The target was Cupin, from Streptomyces.

Target sequence: MNIINPSEDRTIKTASAVMYGLAAPSQGSEQVATWKVSVIDGGESPVHVIDKDQIWMPIAGSFEFTVDGETEQISAGQALVVPAGSVRQFRSTGQPLEALVAMQAGALVSIPGTEGANPIPWAV

Starting binder sequence: MTKKEILKEQLKTAKKLLKEYKGTEHAEKIEMAVSSAEKAVKKFDSMSDGQLKIVFAKLPFIHVIVDTKDPLAIKLRELMNELN

Structure prediction before any mutation:
């Protein structure tokens, strides 16, 4: 049994959000990675692709998500499946927002139109 | 190259990238990654495998933020691949 405490070394600030790593392979979860995201007001992610499924579960506020050209808003209490291989982008629709995210371990992120893919630092 | 040598080379490369992006909106995020890597070089021998995974993923992730055709950003990714 592993209780995972918050840690600054697993906290990554991006232009659009703060990513708080929770349980991932580096914390002993070999098959699943989880984190909390706090989206900055007015924040917008890059357009990107991830090679594993993600489940987004807002716990406060709402997010706007574009997945393969289809845009929807998700809010606290809902869950969104973002399929592996989809072209996605999320953005703030207002006040600071929080969600929990679960994803299969070992995922790589890439940017459409560029070569290569990277591990996701808060989920390794 | 050893893991420590790879990290030092990533750090050197990221410092050059920071110089190119100085004064831009990306500079602060690159600086944060460089500072984290400097601390990791100091503590390298006491770090767990899990801690090292996180460290080695941070610097190459910068290319998600900046132009991925930049030769320095490409080099960061290439250095990470040497761990495999």
């Amino acid at each position: 049994m592993n209780i995972i405490n918050p840690s600054e070394d697993r906290t990554i600030k991006t232009a659009s959000a703060v990513m708080y790593g929770l349980a991932a392979p580096s914390q002993g979860s070999e098959q699943v990675a989880t984190w909390k995201v706090s989206v900055i007001d007015g924040g917008e992610s890059p357009v990107h692709v991830i090679d594993k499924d993600q489940i987004w579960m807002p716990i406060a506020g709402s997010f706007e998500f574009t997945v393969d050209g289809e845009t929807e808003q998700i809010s606290a209490g809902q869950a969104l499946v973002v399929p592996a291989g989809s072209v996605r982008q999320f953005r703030s629709t207002g006040q600071p927002l929080e969600a929990l995210v679960a994803m299969q371990a070992g995922a790589l992120v890439s940017i459409p139109g560029t070569e290569g893919a990277n591990p996701i630092p808060w989920a390794v | 190259m050893t893991k420590k040598e790879i990290l030092k080379e990533q750090l050197k490369t990221a410092k050059k990238l920071l110089k190119e992006y100085k004064g831009t909106e990306h500079a602060e995020k690159i600086e944060m990654a460089v500072s984290s890597a400097e601390k990791a070089v100091k503590k390298f021998d006491s770090m767990s495998d899990g801690q090292l995974k996180i460290v080695f993923a941070k610097l190459p992730f910068i290319h998600v933020i900046v132009d991925t055709k930049d030769p320095l950003a490409i080099k960061l990714r290439e250095l990470m691949n040497e761990l495999n």

No measurements entered this work; every structure and every outcome described here was predicted by computation.

## Round 1: P60K

With P60K, the binder would probably have bound less well than the starting design, which remained the running best. P60, in helix 3, had made a backbone hydrogen bond to target N118. The lysine variant could not be placed reliably on the target, so its contacts were unknown. Proline's compact, rigid ring may have set a local shape that lysine did not preserve.

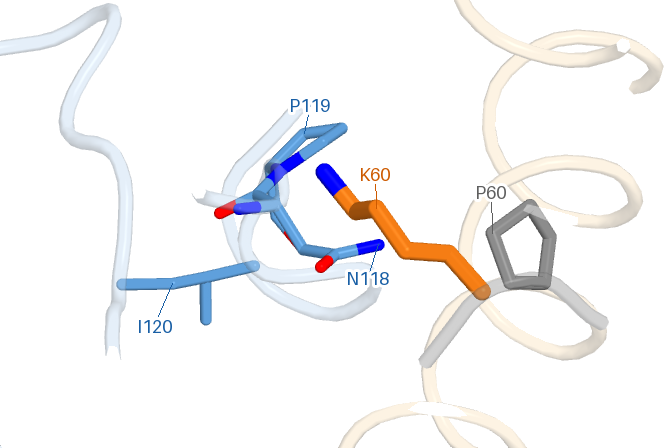
P60K laid onto the earlier design's pose, with the old side chain in gray, the new one in orange, and target N118, P119 and I120 in blue. Throughout, dashed lines are the polar contacts of just the one model drawn; only those that persist from model to model count as bonds in the text.

## Round 2: I54W

Weaker binding was computed for I54W, and the edit was dropped. I54, also in helix 3, had rested against target R10 and V124, whereas the tryptophan variant gave no dependable bound structure. The indole was plausibly too bulky for the space between these loop residues.

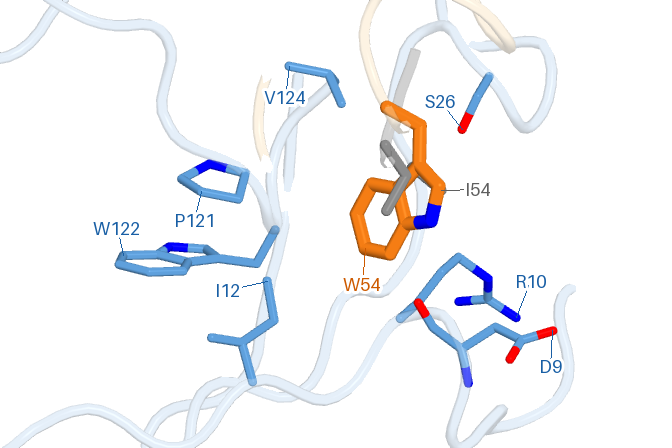
I54W with target R10, S26, P121 and V124.

## Round 3: M80Y

The predicted effect of M80Y was to strengthen binding, and this variant became the running best. In helix 4, tyrosine lay against target P119 as methionine had, and binder P60 gained a contact with the same residue. Aromatic rings stack well on proline, which may explain the advantage over a flexible methionine.

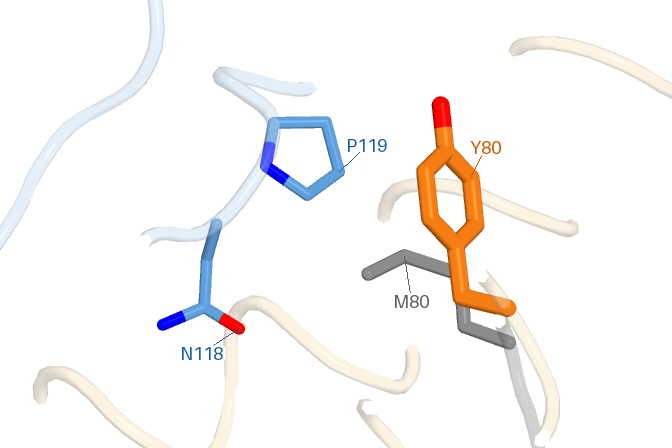
M80Y beside target N118 and P119.

## Round 4: H63Q

Relative to the running best, modelled binding improved with H63Q, which was carried forward. In helix 3, glutamine kept histidine's hydrogen bond to target N118 but not its packing there, suggesting that the polar interaction mattered more. Elsewhere, binder E28 gained a salt bridge with target K13, and binder K58 recovered a hydrogen bond to the backbone of target D9 seen in the starting design.

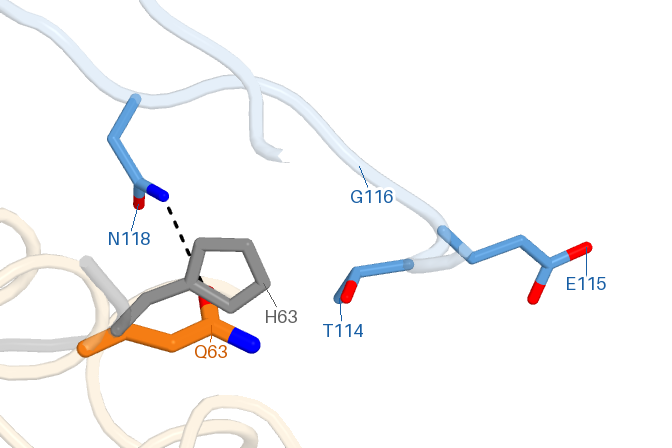
H63Q with target T114, E115, G116 and N118.

## Round 5: G50Q and K58Y

The affinity of the variant carrying G50Q and K58Y was estimated to be far below that of the running best, and the pair was set aside. In helix 3, G50 had formed a backbone hydrogen bond to target S26, while K58 had bonded to the backbone of target D9 and touched target I12 and P121. No trustworthy complex emerged afterwards. Losing the lysine's hydrogen bond was a possible cause, although neither edit was tested alone.

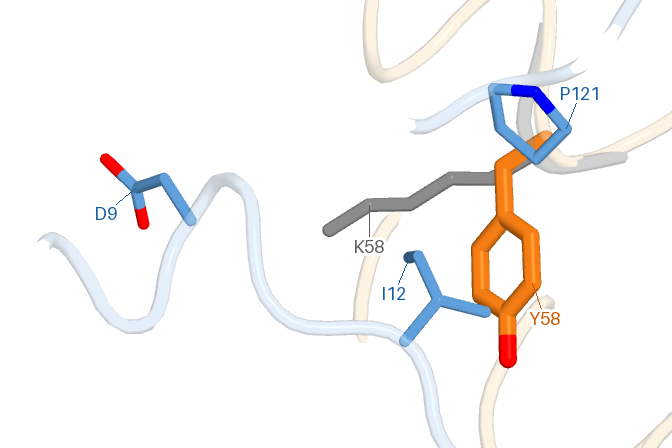
K58Y near target D9, I12 and P121.

## Round 6: P60V

Had P60V been adopted, binding would probably have suffered, so proline stayed. Both residues met target P119 from helix 3, and the contacts therefore did not explain the decline. As with lysine, the loss of proline's backbone constraint may have mattered.

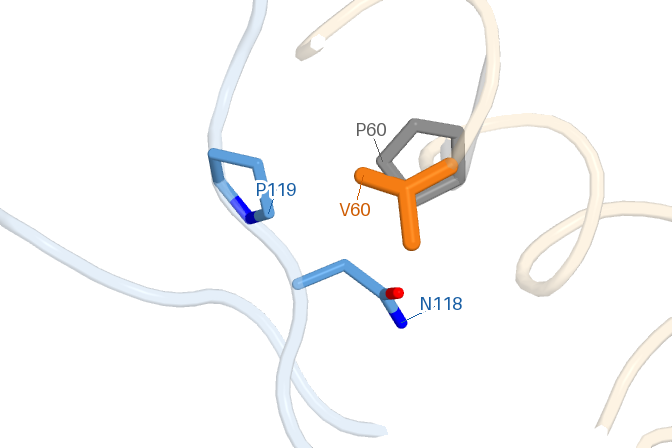
P60V next to target N118 and P119.

## Round 7: A57I

Much weaker binding was computed for A57I, leaving the running best unchanged. The methyl group of A57, in helix 3, had nestled among target P119, P121 and V124. With isoleucine, the binder's position became uncertain, presumably because a larger, branched side chain could not fit where the two chains came so close.

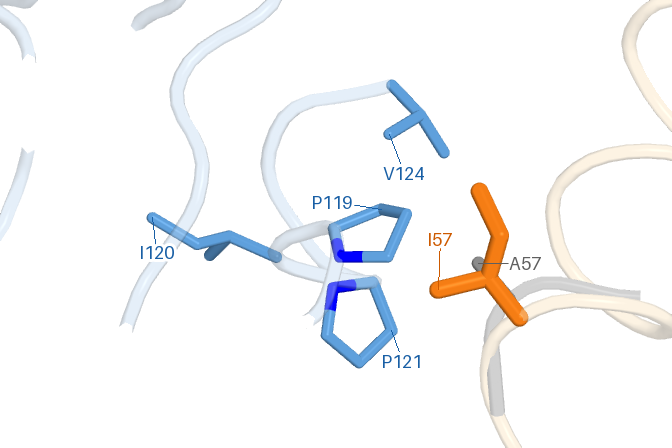
A57I among target P119, I120, P121 and V124.

## Round 8: I54V

What I54V did, in the prediction, was strengthen binding, and it joined the running best. Isoleucine had packed against target R10, S26 and V124; valine only grazed these, along with target D9 and P121. Binder K69 replaced T68 against target T114 and hydrogen-bonded to the backbone of target G113, while binder E28 lost its salt bridge. Together with I54W, this suggested that less bulk at position 54 let helix 3 settle more favorably.

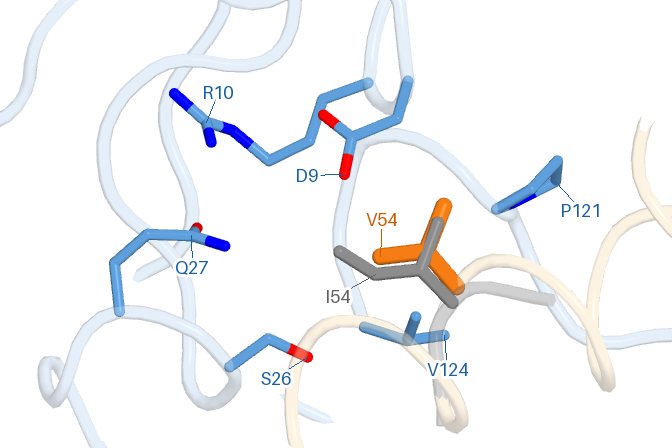
I54V with target D9, R10, S26, P121 and V124.

## Round 9: G50L

G50L would probably have compromised binding severely, and it was not kept. G50 had made only glancing contact with target S26 in the running best, and the leucine variant yielded no credible binding mode. A branched, nonpolar side chain may have been ill suited to the surroundings of this polar loop residue.

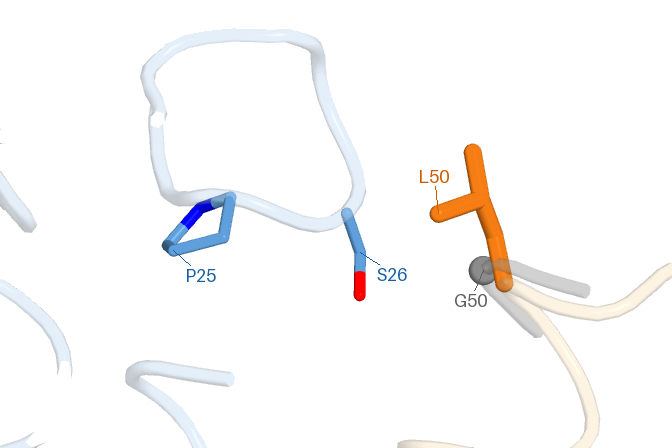
G50L beside target P25 and S26.

## Round 10: Y80Q

Against the running best, predicted binding deteriorated sharply with Y80Q, so tyrosine was retained. Its ring had covered target P119, and without it the complex could not be modelled with confidence. The order of tyrosine, then methionine, then glutamine was consistent with that proline preferring a broad, largely nonpolar partner.

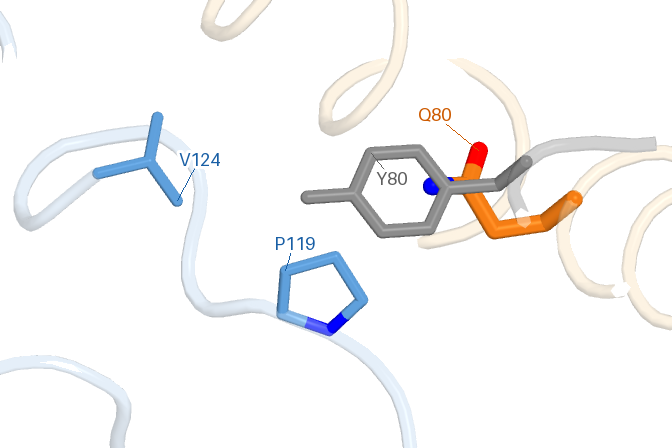
Y80Q with target P119 and V124.

## Round 11: R77Q

The R77Q variant's affinity was estimated to be lower than that of the running best, and arginine stayed. From helix 4, R77 had hydrogen-bonded to the backbone of target E115 and leaned on target G116. Glutamine bonded instead to target N118 and the backbone of target A117. These bonds apparently did not compensate for arginine's reach or charge.

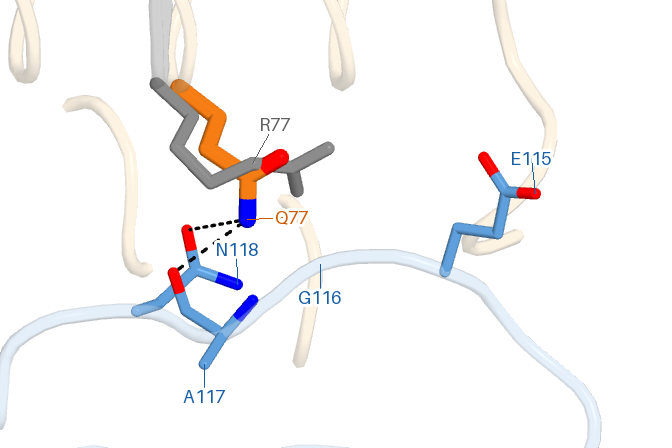
R77Q alongside target E115, G116, A117 and N118.

## Round 12: K29R

Essentially unaltered binding was computed for K29R, and the running best stood. K29, in helix 2, had touched target T14 and A15; arginine kept both and added target K13. Binder F61 also gained a contact with target T14, while binder V64 lost one with target N118. Exchanging one long, positive side chain for another seemed to matter little here.

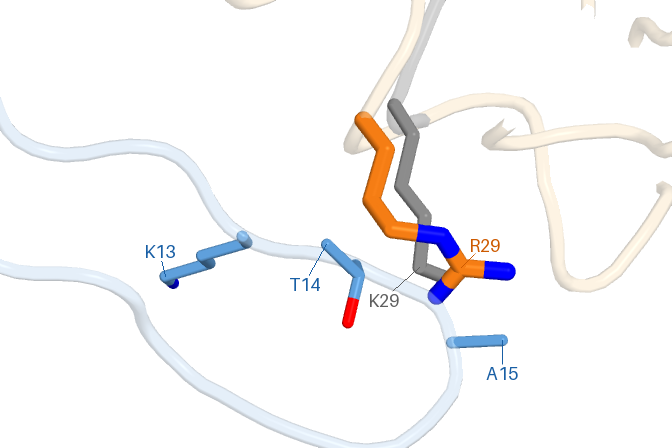
K29R near target K13, T14 and A15.

## Round 13: F61Q

The expected effect of F61Q was to weaken binding greatly, and it was discarded. F61 had projected from helix 3 into a hydrophobic patch formed by target V109, P121 and W122. No reliable arrangement was found with glutamine, whose polar amide was probably a poor substitute for a phenyl ring on that surface.

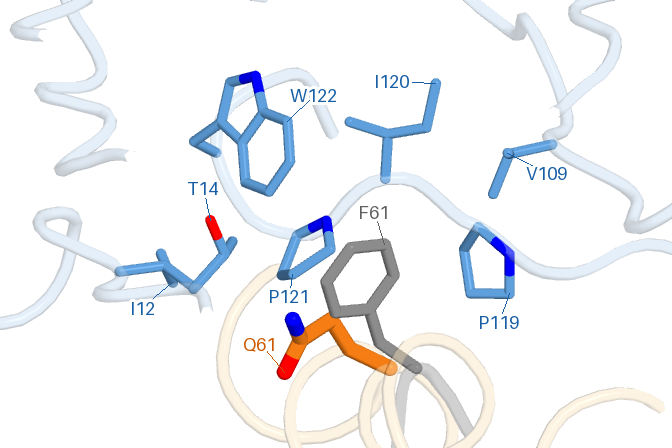
F61Q laid onto the earlier design's pose, with target I12, V109, P121 and W122.

## Round 14: R77L

With R77L, modelled binding deteriorated relative to the running best, which again kept arginine. Leucine lay along target G116, A117 and N118 but could not hydrogen-bond to the backbone of target E115, and binder K69 lost its packing against target T114. Both replacements of R77 had forfeited the same hydrogen bond, pointing to it as the likely reason arginine was preferred.

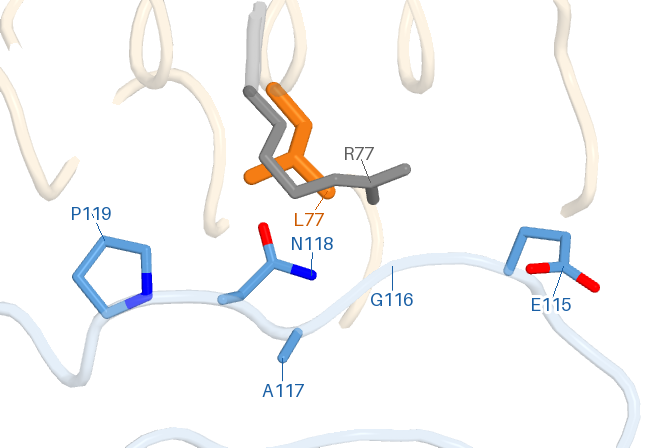
R77L alongside target E115, G116, A117 and N118.

## Round 15: K29G and G50Q

The variant combining K29G and G50Q had a higher estimated affinity than the running best and replaced it. G29 gave up lysine's contacts with target T14 and A15 and merely brushed target K13. Nearby, binder E25 reached target A15, and binder E28 packed against target K13 and restored their salt bridge. Q50 rested on target S26, which glycine had scarcely reached.

Removing the lysine may have eased the approach of helix 2, and glutamine may have suited the serine better than leucine had, but the contributions could not be separated. That G50Q was tolerated here cast more suspicion on K58Y in round 5, albeit in a different background.

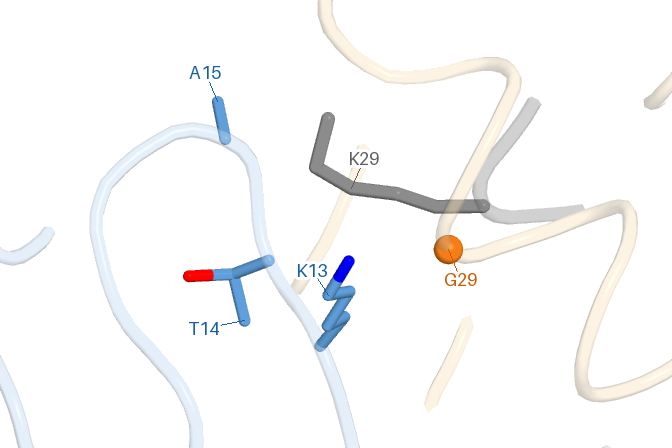
K29G with target K13, T14 and A15.

## Round 16: P60V and I65Y

Together, P60V and I65Y would probably have impaired binding greatly, and neither was kept. V60 preserved the contact with target P119. Further along helix 3, I65 had only skimmed target K13 and T14, whereas tyrosine pressed against T14. Binder K53, F61 and V64 lost contacts with target V124, I12 and V109, respectively, suggesting that the helix had shifted. P60V had been unfavorable alone, but the share due to I65Y was not isolated.

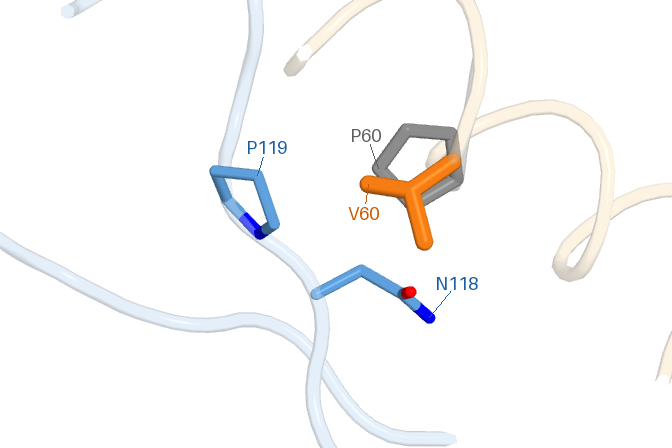
P60V beside target N118 and P119.

## The best design and the target's preferences

The best design overall came from round 15. It carried K29G, G50Q, I54V, H63Q and M80Y, had a confidently modelled interface, and was predicted to bind far better than the starting design.

Final binder sequence: MTKKEILKEQLKTAKKLLKEYKGTEHAEGIEMAVSSAEKAVKKFDSMSDQQLKVVFAKLPFIQVIVDTKDPLAIKLRELYNELN

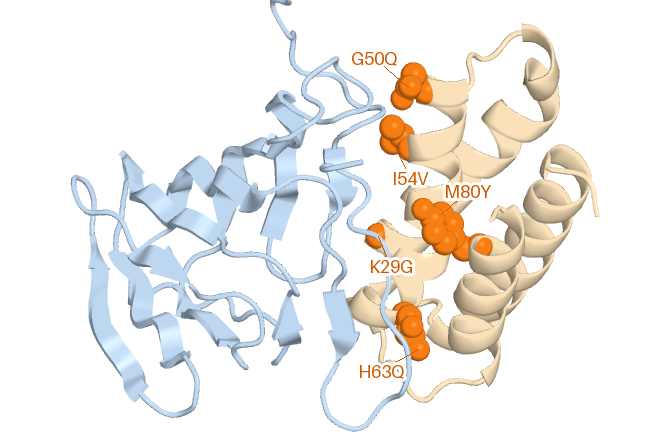
The whole final complex, with the target in pale blue, the binder in pale orange, and side chains that differ from the start as orange spheres.

The predictions favored a close nonpolar fit around target P119 and P121: a small alanine at binder position 57, proline at 60, and aromatic rings at 61 and 80, with a modest valine at 54 beside target R10 and V124. Around this core they favored hydrogen bonds to the target's loops, from binder K58 to the D9 backbone, Q63 to N118, and R77 to the E115 backbone. Glycine at binder position 29 and glutamine at 50 were supported only as a pair.

The changes they disfavored in the binder were added bulk at 54 or 57, leucine at 50, glutamine in place of either aromatic ring, and the tested replacements of P60 and R77. Tyrosine at 58 or 65 also warranted caution, although each was seen only alongside another edit.